# Side-chain edits at the interface of a nanobody and a DUF4325 protein

The starting design is a nanobody of 121 residues, modelled against a DUF4325 domain-containing protein from Gammaproteobacteria.

Target sequence: MNIIYHELPSGDLASRNLAIPQRQKIEEAISSQESVIEIDLRSVSSISESYADELFGVLVKTYGQETVLSHMKLVNADDFILHSIASVIKRRSQEFRACA

Starting design: QVQLQESGGGLEQPGGSLRLSCATSGVISDIIATGWYRQAPGKQRELVATFIFGILEVYADFVEGRFTISRDNAKNTVYLQMNGLRPEDTAVYYCHALRYLSGTGGNESYWGQGTQVTVSS

Here is the predicted structure of the unmutated complex.
């Protein structure tokens, strides 16, 4: 399993449009054979629900919760950022099952 | 409600190891993260490691590969294997569970009583 390192941009991550290139980098790493992406949140001060949804929620909707989460690690994240991300993932997982 | 029961703390020498355990009971279907925080005297409580959905591992920077989080789904138990212990690891270690609130899309934290880890200087 290859470990690919990726650091998120600094500051307050609020714009969904700005999350798209970051999601695409994560998606590339997840799609490459047997890779785990290590996502570093050390420079992130806050994350909006819309940014977190584009970054993680869209991936969960596309590939399913187990596939996405088994190919990533999160490091250096503040509590409230982790908790917001987890809540977004749970919400998208519930929506994924409802459409199936 | 969610109940958390910790065990495994104690006194150790630098370079030593300890294994912490946290059993979760009660309403566990909405638990989206389970993990470990610590609080040293005079400091704020800080994340050590957590499991999100029992899959996604999250570690604090100071862990530096020394600690490993793991789980036993049959026992609803999460473990923290602590290797290479240092005096600065001395703290009360708390089990934490994050519950998703489906009505609001928010979350709620639950805490154990804490277990003391002491690494001699």
């Amino acid at each position: 399993m290859n470990i690919i390192y990726h650091e998120l941009p600094s500051g307050d991550l609020a714009s969904r449009n700005l999350a798209i290139p970051q999601r695409q980098k994560i998606e590339e790493a997840i799609s490459s054979q047997e890779s785990v992406i290590e996502i570093d949140l050390r420079s992130v001060s806050s994350i909006s629900e819309s940014y977190a949804d584009e970054l993680f929620g869209v991936l969960v909707k596309t590939y399913g919760q187990e596939t996405v989460l088994s190919h990533m690690k999160l490091v250096n994240a503040d509590d409230f950022i982790l908790h917001s991300i987890a809540s977004v993932i749970k919400r998208r997982s519930q929506e994924f099952r409802a459409c199936a | 409600q969610v109940q958390l029961q910790e065990s495994g703390g104690g006194l150790e020498q630098p370079g030593g190891s300890l294994r912490l355990s946290c059993a979760t009971s009660g309403v566990i279907s909405d638990i989206i993260a389970t993990g470990w925080y610590r609080q040293a005297p005079g400091k704020q409580r800080e994340l050590v490691a957590t499991f999100i959905f029992g899959i996604l591992e999250v570690y604090a920077d100071f862990v530096e590969g020394r600690f490993t989080i793991s789980r036993d789904n049959a026992k609803n138990t999460v473990y923290l294997q602590m290797n290479g212990l240092r005096p600065e690891d001395t703290a009360v270690y708390y089990c934490h569970a994050l519950r998703y609130l489906s009505g609001t899309g928010g979350n709620e934290s639950y805490w154990g009583q804490g277990t003391q880890v002491t690494v001699s200087s």

Residues are numbered sequentially along each chain, not by an antibody scheme. In the binder's CDR2, Phe53 lies between two helical stretches of the target, while Leu56 and Val58 meet the strand around target Leu74. Ile32 of CDR1 and Leu98, Tyr100 and Asn107 of CDR3 line the target helix from His83 to Lys90. From the framework, Tyr37 hydrogen-bonds to target Asp79 and His83.

All structures and outcomes here come from computation, and none from measurement. Each design is made from the best one so far, called the template, and compared with it. Edited positions always belong to the binder.

## 1. Positions 56 and 98

Phenylalanine in place of Leu56, with serine in place of Leu98, is predicted to weaken binding greatly. In the template, Leu56 rests against target Leu69, Met72, Lys73 and Leu74, and Leu98 against target His83. The variant cannot be placed reliably. The ring may crowd the first site, or the small serine may leave the second uncovered. Neither edit is kept.

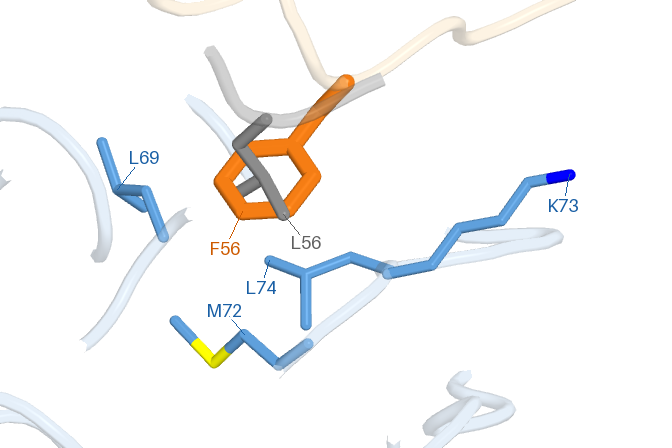
Phenylalanine in place of Leu56 beside target Leu69, Met72, Lys73 and Leu74, with the old side chain gray, the new one orange and target residues blue. Each close-up shows one of several predicted models, with close polar atoms joined by dashes; the text follows the consensus of the predictions, so the two can differ.

## 2. Positions 53, 100 and 104

With leucine in place of Phe53, tryptophan in place of Tyr100 and serine in place of Thr104, the modelled hold on the target is looser than the template's. Phe53 had packed against target Gln65, Leu69, Ala86, Ile89 and Lys90, and Tyr100 against target Ser87 and Lys90, while Thr104 had no steady partner. Without a dependable model of the new complex, the cause stays open. The template stands.

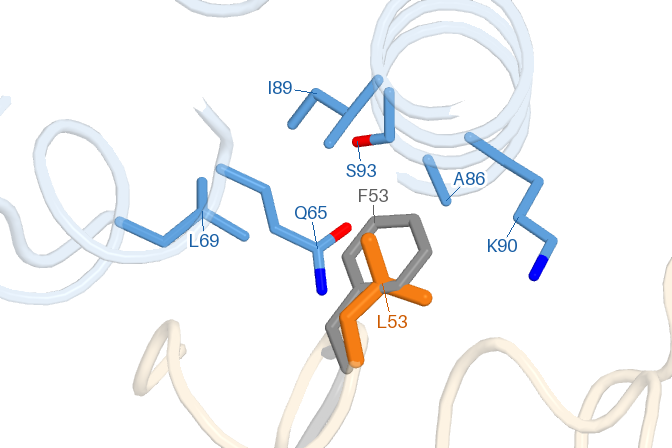
Leucine in place of Phe53, near target Leu69, Ile89 and Lys90.

## 3. Position 109

The variant with threonine in place of Ser109 is computed to bind less strongly than the template and is set aside. Either side chain only grazes target His83, but binder Tyr37 loses its hydrogen bond to that histidine. The added methyl group may therefore act indirectly, by disturbing its neighbours.

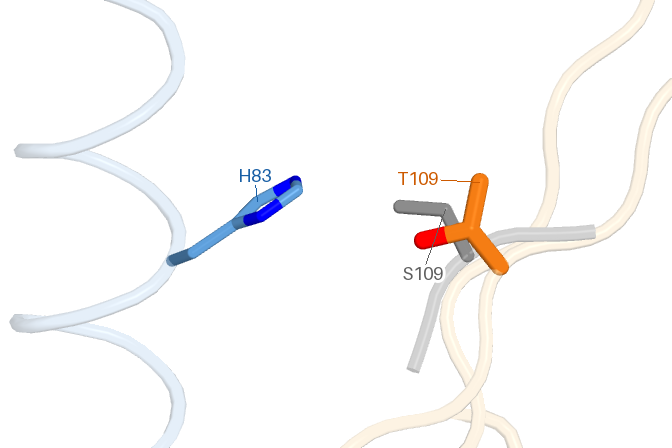
Threonine in place of Ser109, beside target His83.

## 4. Position 100

Given tryptophan in place of Tyr100 alone, the model expects diminished binding. Tyrosine's packing on target Ser87 and Lys90 gives way to an uncertain arrangement. The larger indole ring may be hard to accommodate in this template, which retains tyrosine.

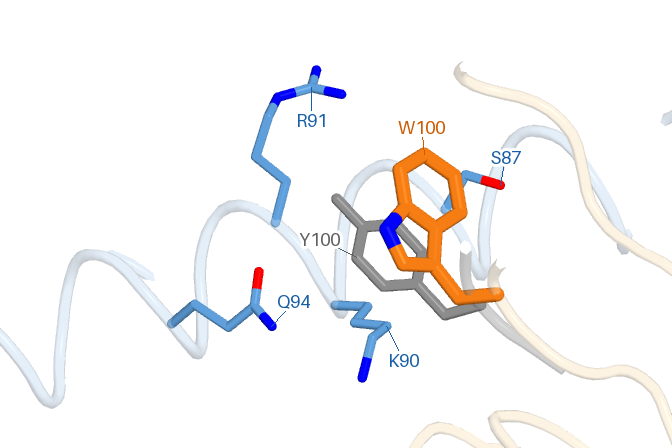
Tryptophan in place of Tyr100, near target Ser87, Lys90, Arg91 and Gln94.

## 5. Positions 50 and 56

With lysine in place of Thr50 and aspartate in place of Leu56, the predicted interface is far less stable. Thr50 had brushed target Leu82, and Leu56 had occupied the largely nonpolar patch around target Leu69 and Leu74. No clear binding mode emerges. Burying a charge at either site would probably cost favourable interactions with water, and both edits are dropped.

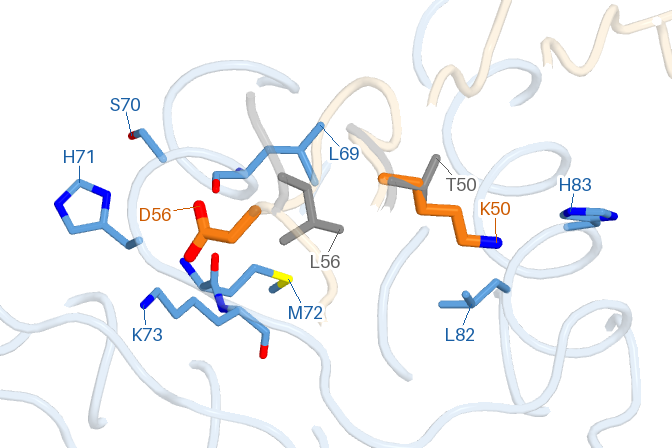
Aspartate in place of Leu56 and lysine in place of Thr50, overlaid on the template's pose near target Leu69, Met72 and Leu82.

## 6. Positions 56, 100 and 107

Alanine in place of both Leu56 and Tyr100, with serine in place of Asn107, weakens predicted binding sharply. Shortening these side chains presumably sacrifices packing on the target's strand and helix, along with the hydrogen bond from Asn107 to target Ser87. The variant's own contacts are unresolved, and the template is unchanged.

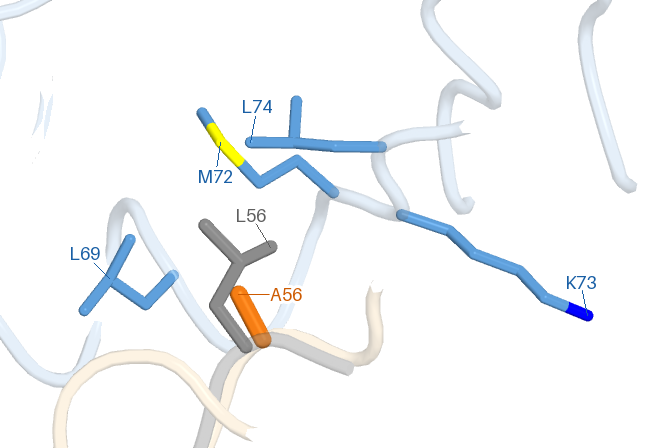
Alanine in place of Leu56, facing target Leu69, Met72, Lys73 and Leu74.

## 7. Positions 56, 58 and 100

With tyrosine in place of both Leu56 and Val58, and threonine in place of Tyr100, the computed hold is far looser than the template's. The two aliphatic residues had shared target Leu74, with Val58 also reaching target Leu82. A pair of phenol rings may be too bulky there, though no trustworthy structure is available to show it. The edits are discarded.

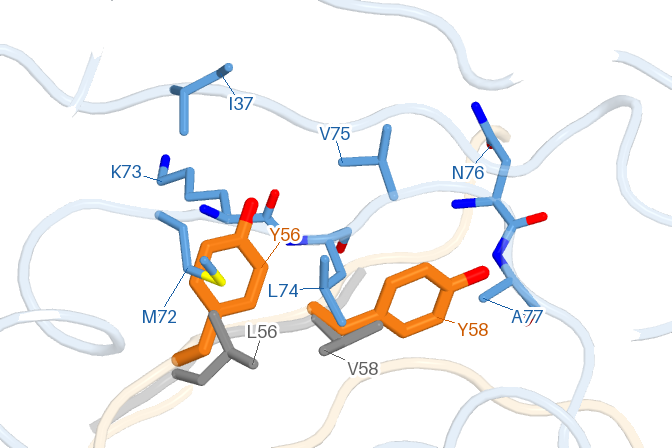
Tyrosine in place of Leu56 and Val58, overlaid on the template's pose along target Met72 to Ala77.

## 8. Positions 53, 55 and 100

The variant with asparagine in place of Phe53, arginine in place of Ile55 and glutamine in place of Tyr100 is predicted to bind less strongly than the template. Asn53 makes a backbone hydrogen bond with target Gln65 but packs only on target Ile89. Arg55 adds a salt bridge to target Glu66 and loses target Ser70. Gln100 trades packing for a hydrogen bond to target Ser87.

Elsewhere, binder Tyr37 and Asn107 lose their bonds to target His83 and Ser87, respectively. The new polar contacts apparently do not repay these losses, and the template remains.

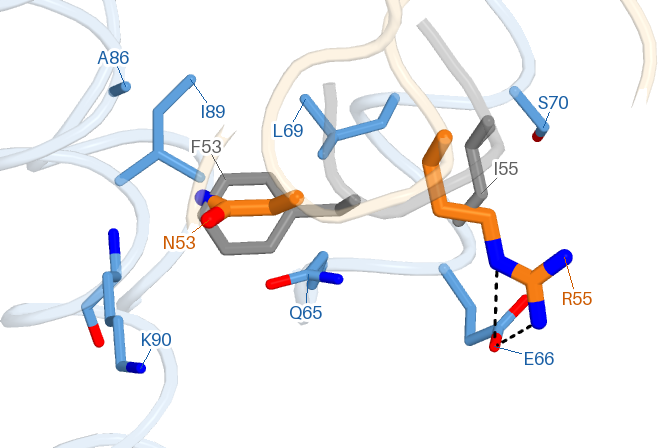
Asparagine in place of Phe53 and arginine in place of Ile55, near target Gln65, Glu66, Leu69 and Ile89.

## 9. Positions 53, 96 and 105

Given tyrosine in place of both Phe53 and His96, and alanine in place of Gly105, the model expects greatly diminished binding. His96 and Gly105 had only skimmed target His83 and Ser87, respectively. Added bulk there, or a hydroxyl in the nonpolar surroundings of position 53, could be responsible, but the complex is too uncertain to tell. Nothing is carried forward.

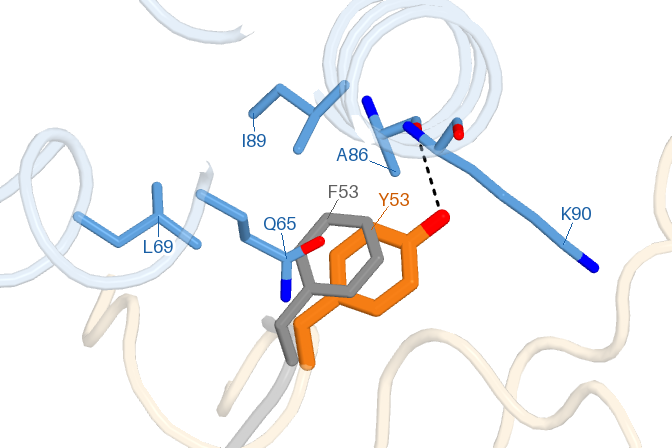
Tyrosine in place of Phe53, among target Gln65, Leu69, Ala86, Ile89 and Lys90.

## 10. Positions 56, 58 and 98

With isoleucine in place of both Leu56 and Val58, and tyrosine in place of Leu98, the modelled interface is much less stable and has no settled geometry. Isoleucine preserves hydrophobicity beside target Leu74, so shape may matter there. Equally, the new ring may fit poorly against target His83. The template is retained.

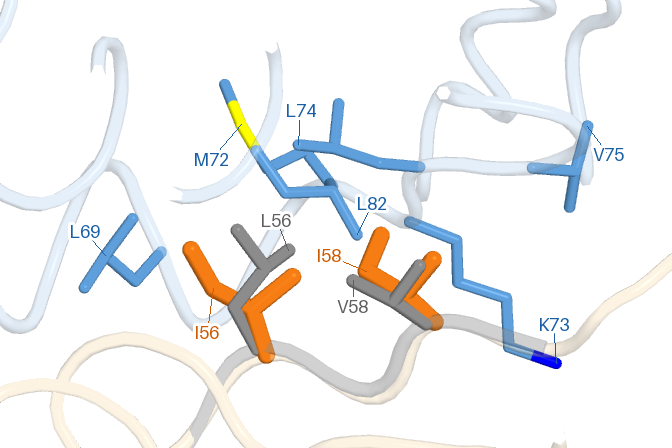
Isoleucine in place of Leu56 and Val58, overlaid on the template's pose near target Leu69, Leu74 and Leu82.

## 11. Position 100

Glutamine in place of Tyr100, on its own, strengthens predicted binding. It preserves the packing on target Ser87 and Lys90 while adding a hydrogen bond to the former and a backbone hydrogen bond with the latter. A flexible amide plausibly suits this polar part of the helix.

Binder Glu57 also gains contact with target Lys73, although binder Ile32 eases away from target Ala86 and Lys90, and binder Tyr37 loses its bond to target His83. That bond, also lost in design 3, thus appears dispensable. This design becomes the template.

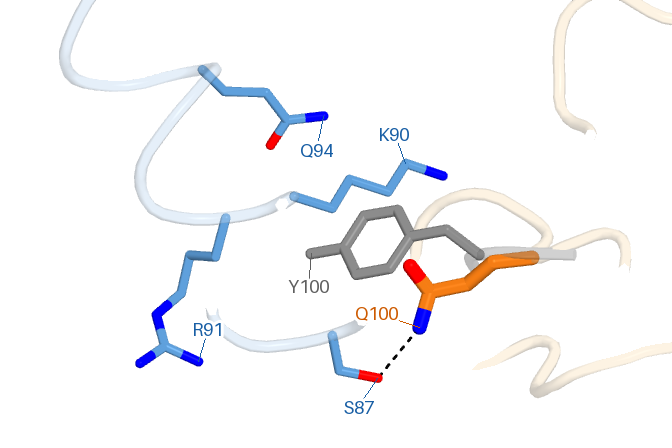
Glutamine in place of Tyr100, near target Ser87, Lys90, Arg91 and Gln94.

## 12. Position 53

With leucine in place of Phe53, the predicted hold is about as firm as the new template's. Leucine keeps target Leu69, Ile89 and Lys90 but gives up Gln65 and Ala86. Its neighbours may compensate, since binder Ile32 returns to target Ala86 and Lys90 and binder Ile55 reaches target Gln65. The template keeps phenylalanine.

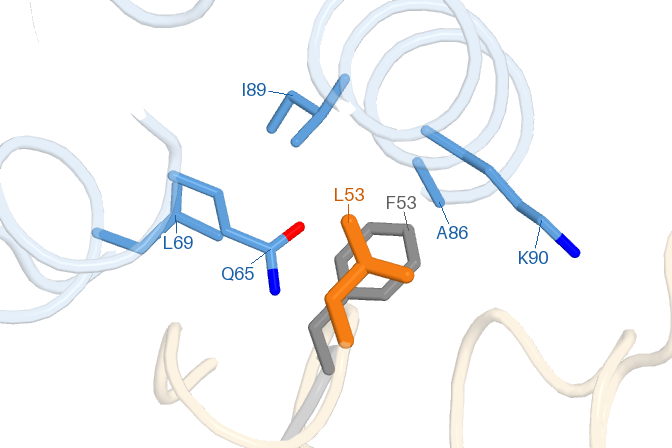
Leucine in place of Phe53, among target Gln65, Leu69, Ala86, Ile89 and Lys90.

## 13. Positions 53, 56 and 107

The variant with tyrosine in place of Phe53, phenylalanine in place of Leu56 and serine in place of Asn107 is expected to bind far less strongly than the template. Asn107 has only a glancing contact with target His83 in this template, so suspicion falls on enlarging the two residues that share target Leu69. No reliable structure tests that inference, and the edits are dropped.

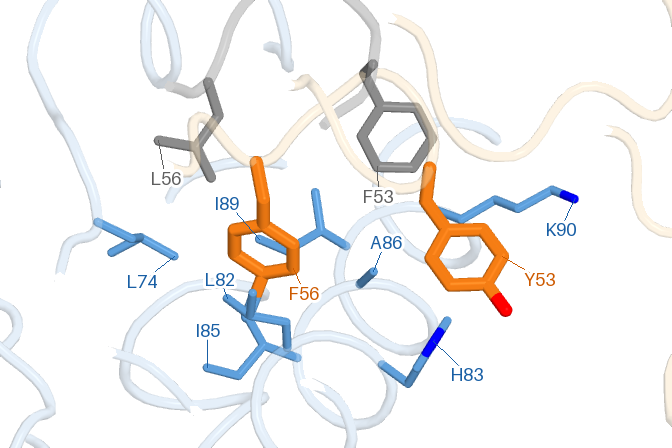
Phenylalanine in place of Leu56 and tyrosine in place of Phe53, with target Leu74, Leu82, Ala86 and Ile89.

## 14. Positions 32, 52 and 56

Given lysine in place of Ile32 and phenylalanine in place of both Ile52 and Leu56, the model expects severely diminished binding. Ile52 had packed on target Ala86, with Ile32 loosely alongside. The rings may overfill the interface, and the lysine may be repelled by target Lys90, but the new contacts cannot be established. The template stands.

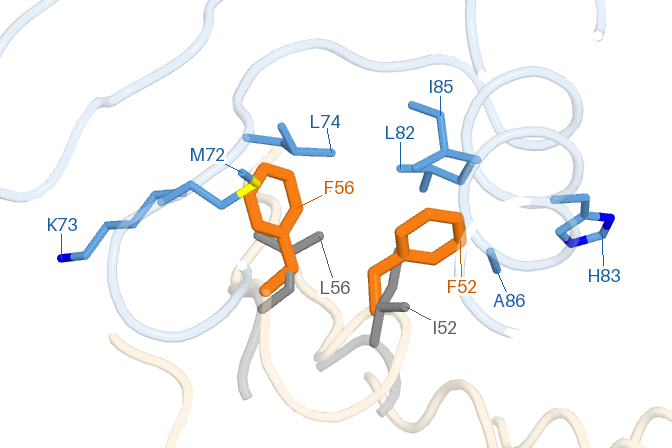
Phenylalanine in place of Leu56 and Ile52, overlaid on the template's pose near target Leu74, Leu82 and Ala86.

## 15. Positions 33, 100 and 106

With leucine in place of Ala33, tryptophan in place of Gln100 and alanine in place of Gly106, the computed interface is more stable. Leu33 reaches target Leu82 and Ala86, where alanine had no steady contact. Trp100 packs on target Ser87 and Lys90 without glutamine's hydrogen bonds, and position 106 still has no regular partner. Binder Ile32 regains its packing and binder Asn107 its bond to target Ser87, while binder Phe53 loses target Ala86.

Because tryptophan alone fares worse in design 4, the added nonpolar packing of Leu33 is an attractive explanation, but no variant isolates it. All three edits enter the template.

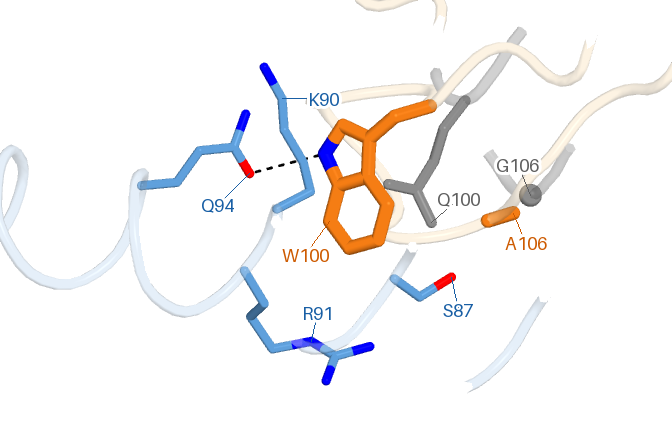
Tryptophan in place of Gln100 and alanine in place of Gly106, with target Ser87, Lys90, Arg91 and Gln94.

## 16. Positions 53 and 104

Leucine in place of Phe53, with serine in place of Thr104, strengthens predicted binding greatly. Leu53 retains target Leu69, Ile89 and Lys90 and loses Gln65, while neither residue at 104 engages the target steadily. These contacts do not explain so large a gain. Leucine alone is about neutral in design 12, and both edits occur in the weaker design 2, so their effect probably depends on the surrounding sequence. Both are carried forward.

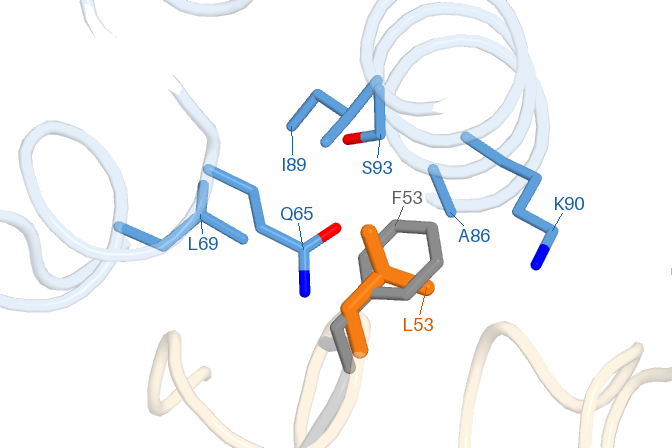
Leucine in place of Phe53, beside target Gln65, Leu69, Ile89 and Lys90.

## 17. Positions 32, 56 and 59

With phenylalanine in place of Ile32 and valine in place of both Leu56 and Tyr59, the modelled hold is far looser than the template's. Ile32 had packed on target Ala86 and Lys90, and Tyr59 had formed backbone-to-backbone hydrogen bonds with target Leu74 and Asn76. Valine could in principle keep those bonds, but at 56 it may fall short of the patch that leucine covers. The variant's placement is uncertain, and it is not adopted.

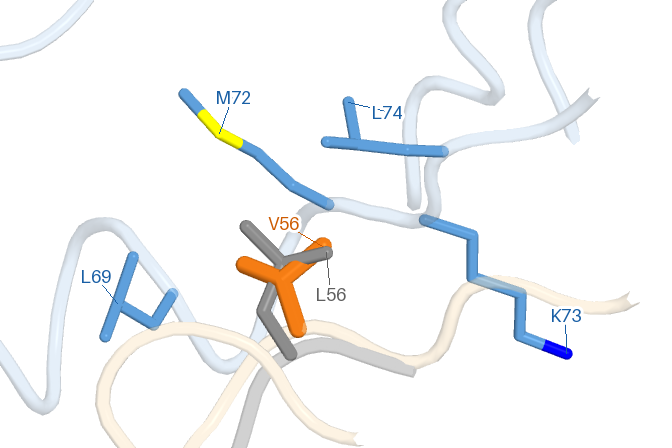
Valine in place of Leu56, overlaid on the template's pose near target Leu69, Met72, Lys73 and Leu74.

## 18. Positions 52 and 100

The variant with tyrosine in place of Ile52 and serine in place of Trp100 is predicted to bind much less strongly than the template. Ile52 had rested on target Leu82 and Ala86, and Trp100 had spread across target Ser87, Lys90, Arg91 and Gln94. Crowding at one site and lost coverage at the other are both plausible, though no convincing complex emerges. Neither edit is kept.

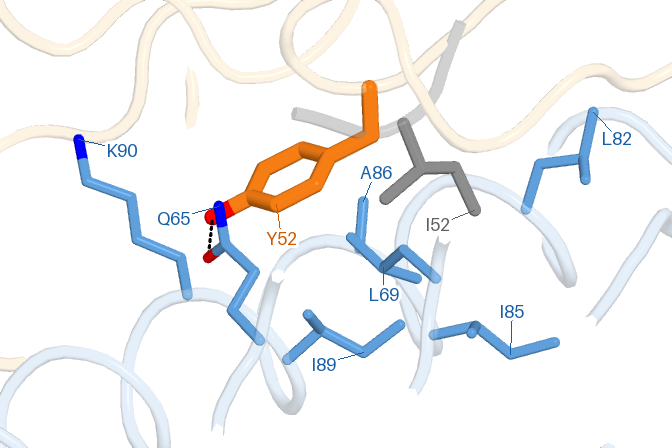
Tyrosine in place of Ile52, near target Leu82, Ile85, Ala86 and Ile89.

## The resulting design and the target's preferences

Design 16 is the best overall, with far better predicted binding than the start and a confidently modelled interface. It differs from the start by Leu33, Leu53, Trp100, Ser104 and Ala106.

Final design: QVQLQESGGGLEQPGGSLRLSCATSGVISDIILTGWYRQAPGKQRELVATFILGILEVYADFVEGRFTISRDNAKNTVYLQMNGLRPEDTAVYYCHALRWLSGSGANESYWGQGTQVTVSS

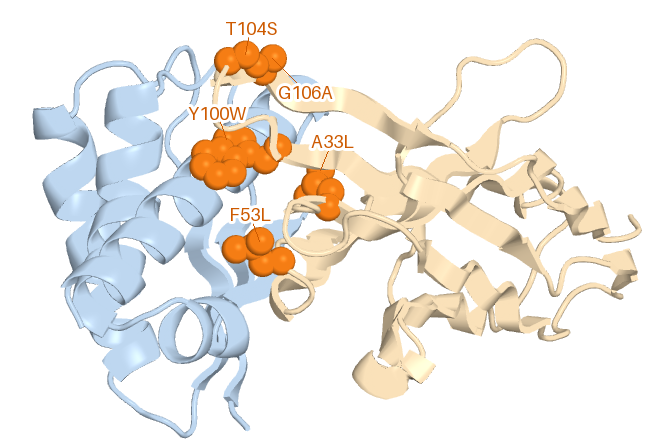
The whole final complex, with the target pale blue, the binder pale orange and side chains that differ from the start as orange spheres.

The predictions favor a binder with an aliphatic core. Its Ile32, Leu33, Ile52 and Leu53 together cover target Leu69, Leu82, Ala86, Ile89 and Lys90, while its Ile55, Leu56 and Val58 extend that surface towards the target strand. Polar contacts border the core. Binder Glu57 and Tyr59 pair with the strand's backbone, Glu57 forms a salt bridge with target Lys73, and binder Tyr37 and Asn107 hydrogen-bond to target Asp79 and Ser87, respectively. At binder position 100, the predictions favor a side chain that packs along target Ser87 and Lys90: glutamine in the starting context, or tryptophan alongside Leu33 and Ala106.

They disfavor designs that put aromatic rings at binder positions 52, 56 or 58, bring charge into the core, or cut position 100 down to a small residue. Every design that replaces Leu56 is predicted to be far worse. Each also carries other edits, but the pattern favors keeping leucine against target Leu69, Met72, Lys73 and Leu74.